# Binding the strand edge of a TonB C-terminal domain

The surface covered by this binder consists of an exposed β-strand, a helical face beside it and the adjoining loops. It belongs to a TonB C-terminal domain-containing protein from Flavobacteriaceae. The binder is a 69-residue minibinder that lays one of its own strands along the exposed edge.

Target sequence: MIKHVLPKHTINMIRIFISTLFTFSSLFIFSQEIEVVNVSNEVEEVPFAIIEDVPSFPGCEELEKHLQKNCFQNKVLKHVVKNFDAHLANELGLPSGKTRIIVMFSIASDGVVKDIKARGAHERLEREGIRVINELPKMKPGKLKGKPVNVKYTLPITLLVEETTKNDQTKEEVINKN

Starting binder: EEPYYLGLEAQELDNGGPVAFVNFGKLDLRHRERYRRRVEKVARSFRSPKIRELLRREFREALREAERQ

Predicted complex (target, then binder):
Amino acid sequence: MIKHVLPKHTINMIRIFISTLFTFSSLFIFSQEIEVVNVSNEVEEVPFAIIEDVPSFPGCEELEKHLQKNCFQNKVLKHVVKNFDAHLANELGLPSGKTRIIVMFSIASDGVVKDIKARGAHERLEREGIRVINELPKMKPGKLKGKPVNVKYTLPITLLVEETTKNDQTKEEVINKN
Amino acid sequence: EEPYYLGLEAQELDNGGPVAFVNFGKLDLRHRERYRRRVEKVARSFRSPKIRELLRREFREALREAERQ
């Protein structure tokens, strides 16, 4: 009885040891490929409005949780205001008044801004919105239940425009001669 | 730093009229007069009374929204 148990115990200990080494390697490689490639990136984005752990713009990381949404929104808006080329409004001859561009984008699970789309009154304003949002810095990603996720953000950009006096100056100079 | 950014910035154009970004967020009413002075400064950069009034109207609406909270 004891004789066949002793040989099996020795062989089992060696197999367990080798099996542990192989399963450790396989788990490590297998886990990384499956989780990274196939599930997170293709299926789901969480809207910024409902996510509890928001993406963090540089400079917002140390704020209390209840301030972090506002910090993100304000820093994104400041970035747009600093970098959006308002000369486009003049070059396009936009009518005096209010005009709006809506820019939609995702903060990916790696913190990089992706999937930038814009809608507005003019294609050139849309492209400028996309360009400016594409220049956003890498962020700390948003999280759902402790896991990084893609977060969808929608940014309305409202411009108040006055029709250019340079167009008026040019036309007025011609009219005076005519 | 303020918890609410006043999303108001005017840009002077070399060859055209002024343009302003007007994205008031939730205003902190403790800073009402500071915001008002900034709004008036930006309004004066426009030549048109109609455009100045549009900006002032947007600001009044933002103040009313903040007061409802």

At the start, the backbones of binder residues Pro18, Ala20 and Val22 pair with those of the target's Glu162, Leu160 and Thr158. Each mutant is made from the running best and compared with it. All structures and binding effects here come from computation rather than experiment.

## The paired strand

The first mutant combines F21N and I51K and is predicted to bind far worse. In the starting binder, Phe21 reaches from the paired strand into a hydrophobic patch formed by the target's Val81, Phe84, Ile157 and Leu159. Ile51, in the binder's second helix, rests against target residues Ser96 and Leu160. The mutant cannot be placed reliably on the target. Polar side chains probably suit these greasy contacts poorly, but neither swap can be blamed alone.

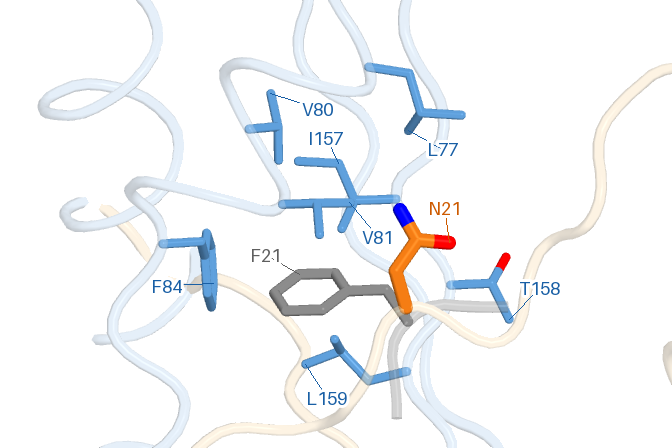
F21N is laid onto the earlier pose, with the old side chain gray, the new one orange, and target residues including Val81, Phe84, Ile157 and Leu159 blue. In every panel, a dashed line is a polar contact in that particular model; some don't hold up in repeat predictions, and the text doesn't count them.

N23V is predicted to be strongly deleterious. Asn23, further along the binder's strand, touches the target's Leu77 and hydrogen-bonds to the backbone of Pro156 and Thr158. With valine, no dependable complex emerges. Valine is similar in size but has no amide, which suggests that those hydrogen bonds help secure this end of the pairing.

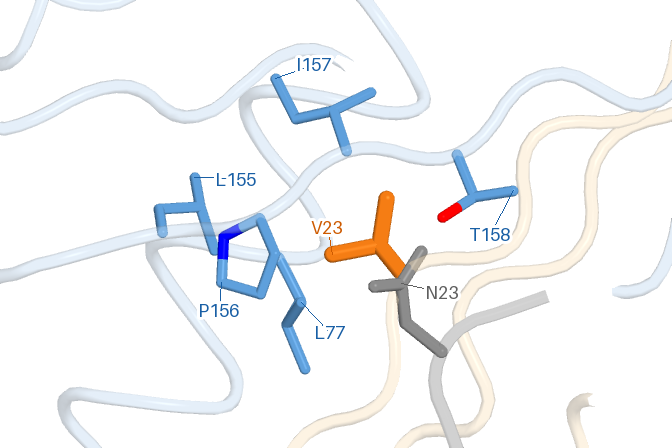
N23V is shown beside target residues Leu77, Pro156 and Thr158.

With P3L and A20M together, the design is expected to be a weaker binder. Pro3, in the binder's opening loop, only grazes the target's Asn70 and Asn74, and leucine makes no lasting contact there. Met20 keeps the backbone bond to target Leu160, but the binder shifts. Its Gln11, Leu13 and Phe46 lose contacts with the target's Val81, Ala86 and Leu160, respectively. Either swap could cause the movement.

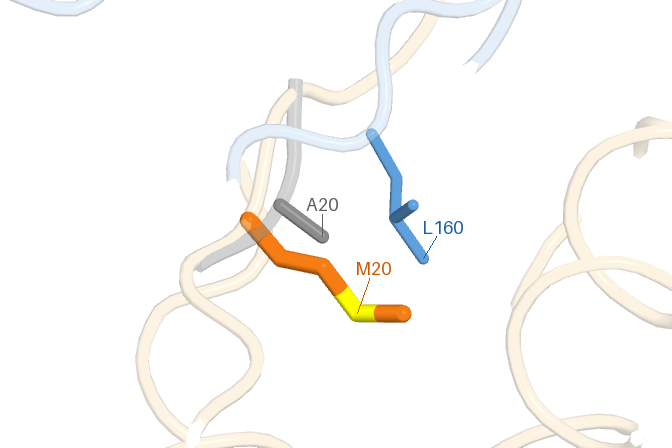
A20M is shown next to the target's Leu160.

## The helical face and flanking loops

Pairing L13Y with F46H is predicted to be very harmful. Leu13, on the binder's first strand, lies against the target's Ala86 and His87, while Phe46, in a binder loop, covers target residues Leu160 and Glu162. The mutant has no trustworthy bound arrangement. Extra bulk at position 13 or greater polarity at position 46 could be responsible.

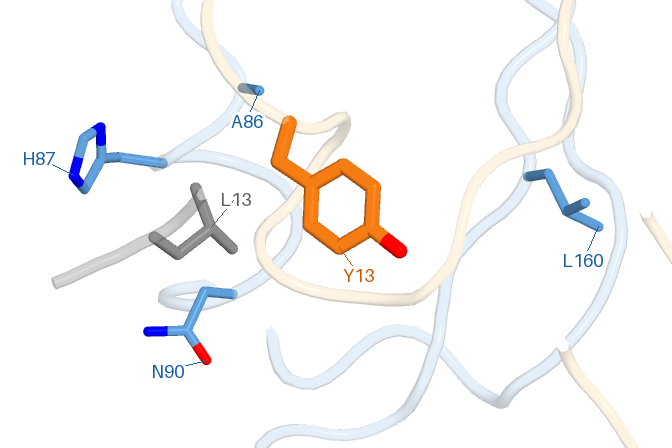
L13Y is overlaid on the earlier pose near target residues Ala86, His87 and Asn90.

The Y5R mutant is predicted to bind much worse. The binder's Tyr5 lies across Asn74, Leu77 and Lys78 of the target helix, whereas the arginine version finds no convincing placement. Arginine gives up the aromatic ring and would bring positive charge near the target's Lys78, and both may count against it.

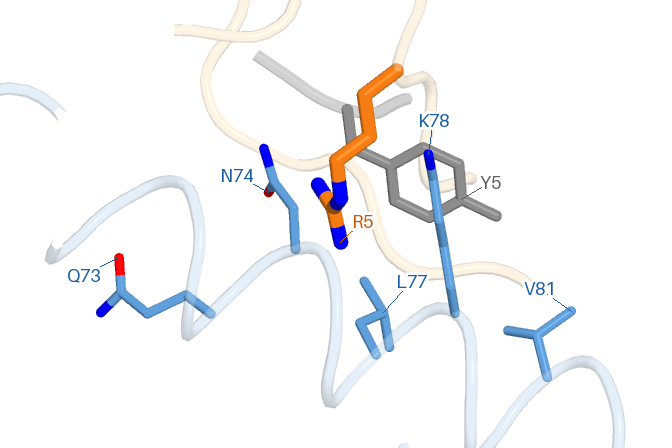
Y5R is superimposed on the earlier pose beside target residues Asn74, Leu77 and Lys78.

E2G and K50R, made together, are predicted to be beneficial. Neither original residue holds a steady contact with the target. Now the backbone of Gly2 hydrogen-bonds to target Asn74, and Arg50, in the second helix, forms a hydrogen bond with target Ser96 and a salt bridge with Glu163. The binder's Ser48, Ile51 and Leu54 gain packing, although its Arg47 loses a salt bridge. Glycine's flexibility and arginine's capacity for several polar bonds are both plausible explanations. This mutant becomes the running best.

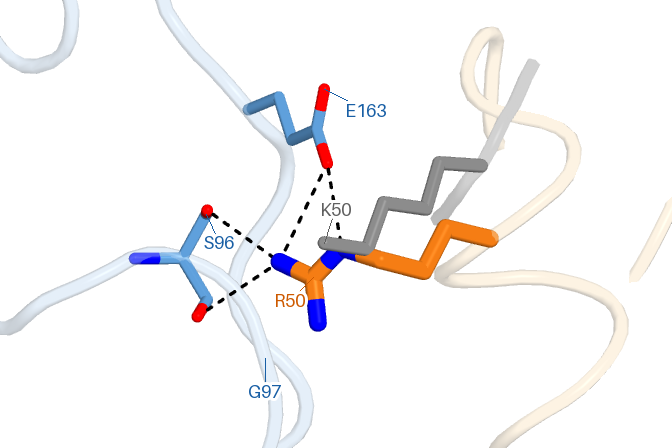
K50R is shown with target residues Ser96, Gly97 and Glu163.

Adding L8D and L54Y is expected to give a far weaker binder. Leu8, on the first strand, has no consistent target partner, while Leu54, in the second helix, fits against the target's Gly97 and Leu160. The mutant's position on the target is uncertain. Tyrosine may crowd that site, or aspartate, a poor strand former, may unsettle the binder's own fold.

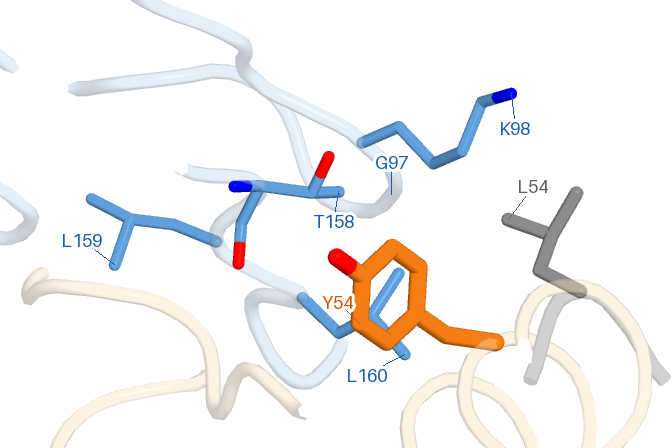
L54Y is laid onto the earlier pose near target residues Gly97, Lys98 and Leu160.

I51L is predicted to be highly deleterious. In the running best, Ile51 touches the target's Glu163, and with leucine no reliable complex is obtained. The two side chains differ only in branching, so shape may matter as well as hydrophobicity. That single contact does not explain so large an effect.

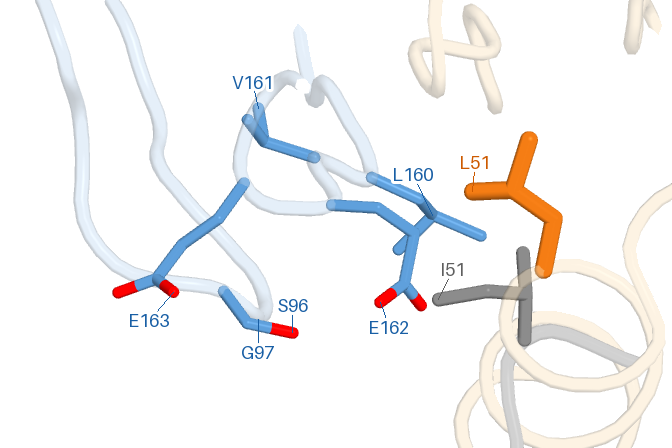
I51L is shown among target residues Ser96, Gly97 and Leu160 through Glu163.

## Along the strand edge

The P18R mutant is predicted to bind better. Arg18 keeps the backbone pairing with the target's Glu162, though it gives up proline's packing there. Elsewhere, the binder's Asp14 gains a hydrogen bond to target His87, and its Asn15 and Ile51 meet target Thr164 and Gly97, while binder residues 46 to 48 lose some packing. Since the arginine side chain gains no contact, the benefit may come from freeing the strand of proline's constraints. P18R joins the running best.

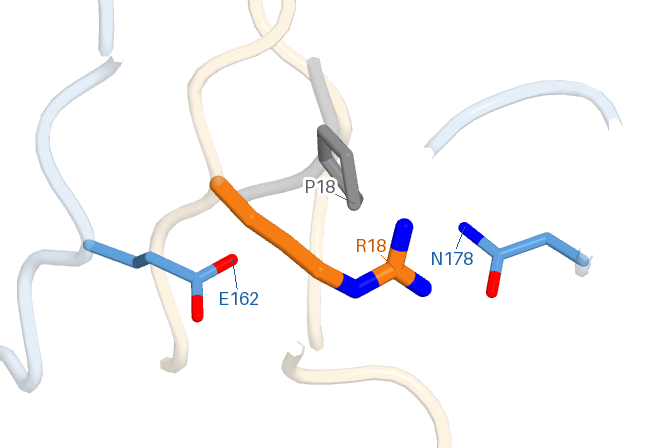
P18R is shown with target residues Glu162 and Asn178.

N15D, in the loop between the binder's strands, is predicted to be neutral. Aspartate, like asparagine, hydrogen-bonds to the target's Asn90 and touches Thr164. Their similar shapes appear to serve equally well despite the added charge, and the running best keeps Asn15.

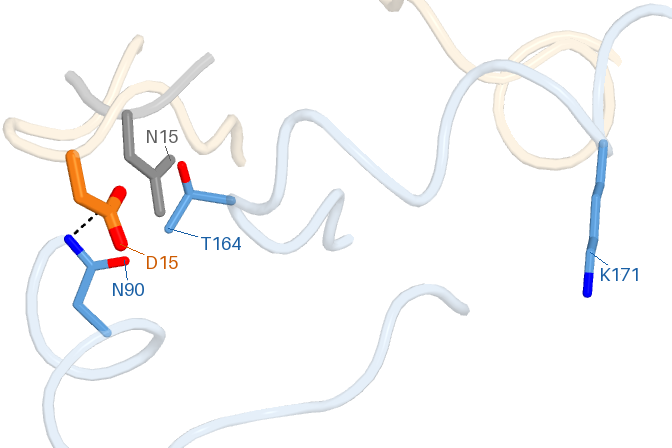
N15D is shown near target residues Asn90, Thr164 and Lys171.

The swap F21W is predicted to be helpful. Phe21 at this stage contacts the target's Val81, Phe84, Ala86 and Leu159. Tryptophan keeps all but Ala86 and adds Val80 and Ile157, so its larger ring probably fills the hollow between helix and strand more completely. The binder's Tyr5 and Glu9 also gain packing on the target helix, while a few contacts disappear, including the bond from Asn15 to target Asn90. Trp21 is carried forward.

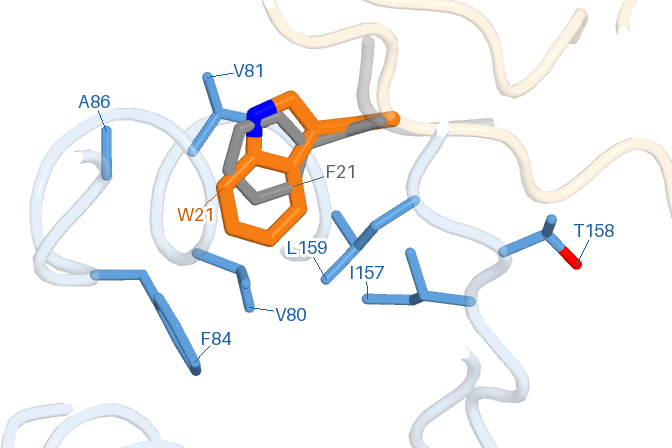
F21W is shown amid target residues Val80, Val81, Phe84, Ile157 and Leu159.

## The rim around the hydrophobic patch

With Y5T, the design is predicted to bind worse. Tyr5 now rests on the target's Asn70, Gln73 and Asn74. Threonine instead hydrogen-bonds to both asparagines, and the binder's Pro3 and Tyr4 reach target Leu67, but its Leu13 loses contact with target His87 and Asn90. New hydrogen bonds need not improve an interface. Taken with Y5R, this suggests that the helix is better served by a broad aromatic ring.

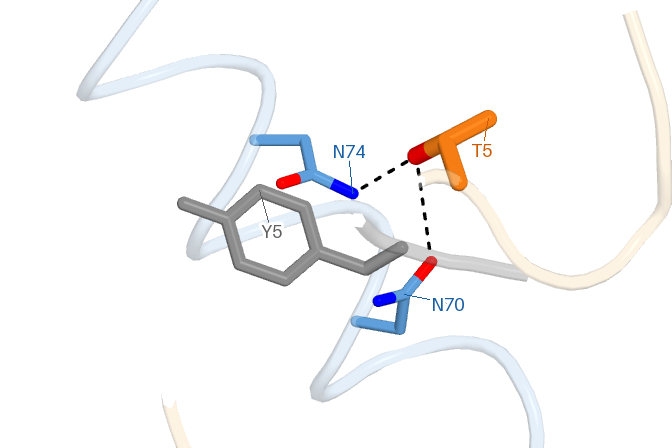
Y5T is shown by target residues Asn70 and Asn74, with the old binder laid onto the new pose.

E9Y is predicted to be harmless, with no real gain. From the binder's first strand, glutamate and tyrosine both contact the target's Leu77, Lys78 and Val81, while the binder's Tyr5 loses touch with target Asn70. The ring appears to add little that glutamate does not supply, and Glu9 stays.

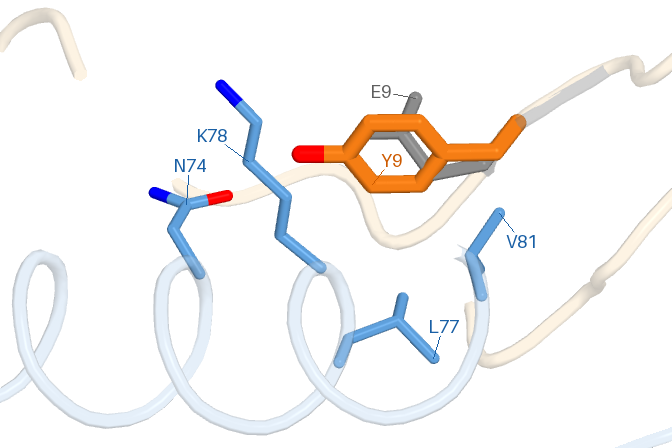
E9Y is shown against target residues Leu77, Lys78 and Val81.

The N23Y mutant is expected to be a much weaker binder. In the running best, Asn23 touches the target's Leu155 and hydrogen-bonds to the backbone of Pro156. Tyrosine lies against both and adds Leu77, but the hydrogen bond is gone, and the binder's Tyr5 and Glu9 lose contacts with the target helix. As with valine, the likely lesson is that packing cannot replace a compact polar group here.

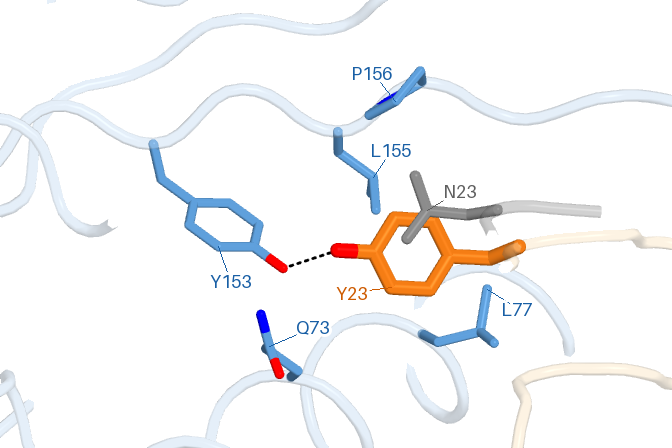
N23Y is shown with target residues Leu77, Leu155 and Pro156.

## The binder's second helix and the loop before it

R50P is predicted to be deleterious. Arg50 hydrogen-bonds to the backbone of the target's Ser96, whereas proline has no donor and keeps no stable target contact. Some contacts form elsewhere, but the binder's Pro3, Tyr5 and Glu9 each lose one with the target helix. The cause may be the missing bond or proline's restriction of the backbone, so this does not settle how much K50R contributes in its pairing with E2G.

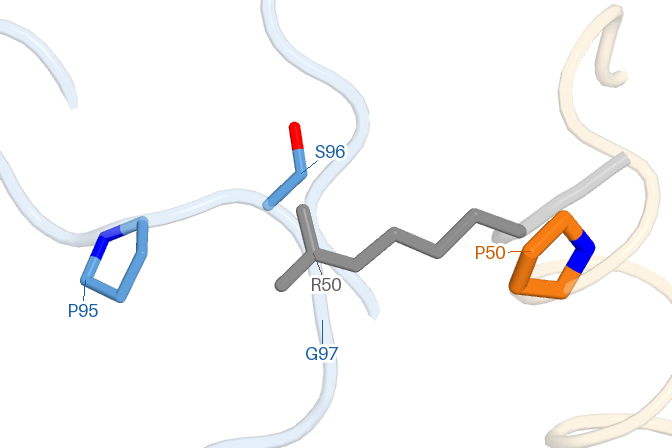
R50P is shown beside target residues Pro95, Ser96 and Gly97.

The F46N mutant is predicted to bind far worse. Phe46 leans on the target's Glu162, while asparagine holds no steady contact. The binder's Ser48 and Arg50 gain contacts with that glutamate, but its distant Leu13 and Val19 lose theirs with target Asn90. The phenyl ring may brace the loop and help orient the binder, a reading that also fits the mutant containing F46H.

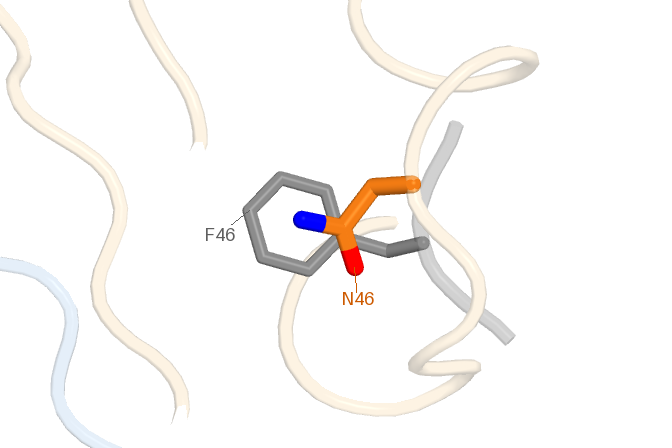
F46N is shown with the old binder laid onto the new pose and no target residue near enough to draw.

## The whole interface

The overall best design carries E2G, P18R, F21W and K50R. It is predicted to bind far better than the starting binder, and its interface is modelled with confidence.

Final binder: EGPYYLGLEAQELDNGGRVAWVNFGKLDLRHRERYRRRVEKVARSFRSPRIRELLRREFREALREAERQ

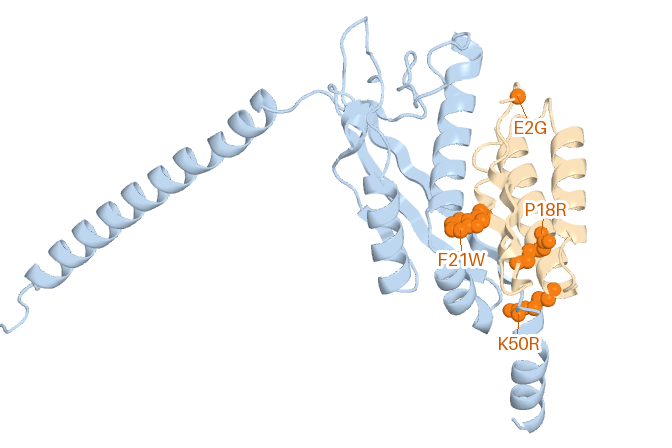
The final complex shows the target in pale blue and the binder in pale orange, with the side chains that differ from the start as orange spheres.

For this target, the predictions favor a strand that pairs through binder positions 18, 20 and 22, with arginine preferred to proline at 18. They favor a large aromatic side chain at 21, with tryptophan the best tried, and asparagine at 23 to hydrogen-bond to the target backbone. Around that core, they favor tyrosine at 5, phenylalanine at 46, isoleucine at 51 and arginine at 50, whose predicted gain over lysine is seen only alongside Gly2. Positions 9 and 15 tolerate the swaps tried, which preserve their contacts.

The predictions argue against trading the rings at 5 and 46 for nonaromatic polar groups, replacing the amide at 23 with packing alone, changing the branching at 51 or placing proline at 50. Evidence from paired swaps also suggests, less firmly, keeping Pro3, Ala20 and the leucines at 8, 13 and 54.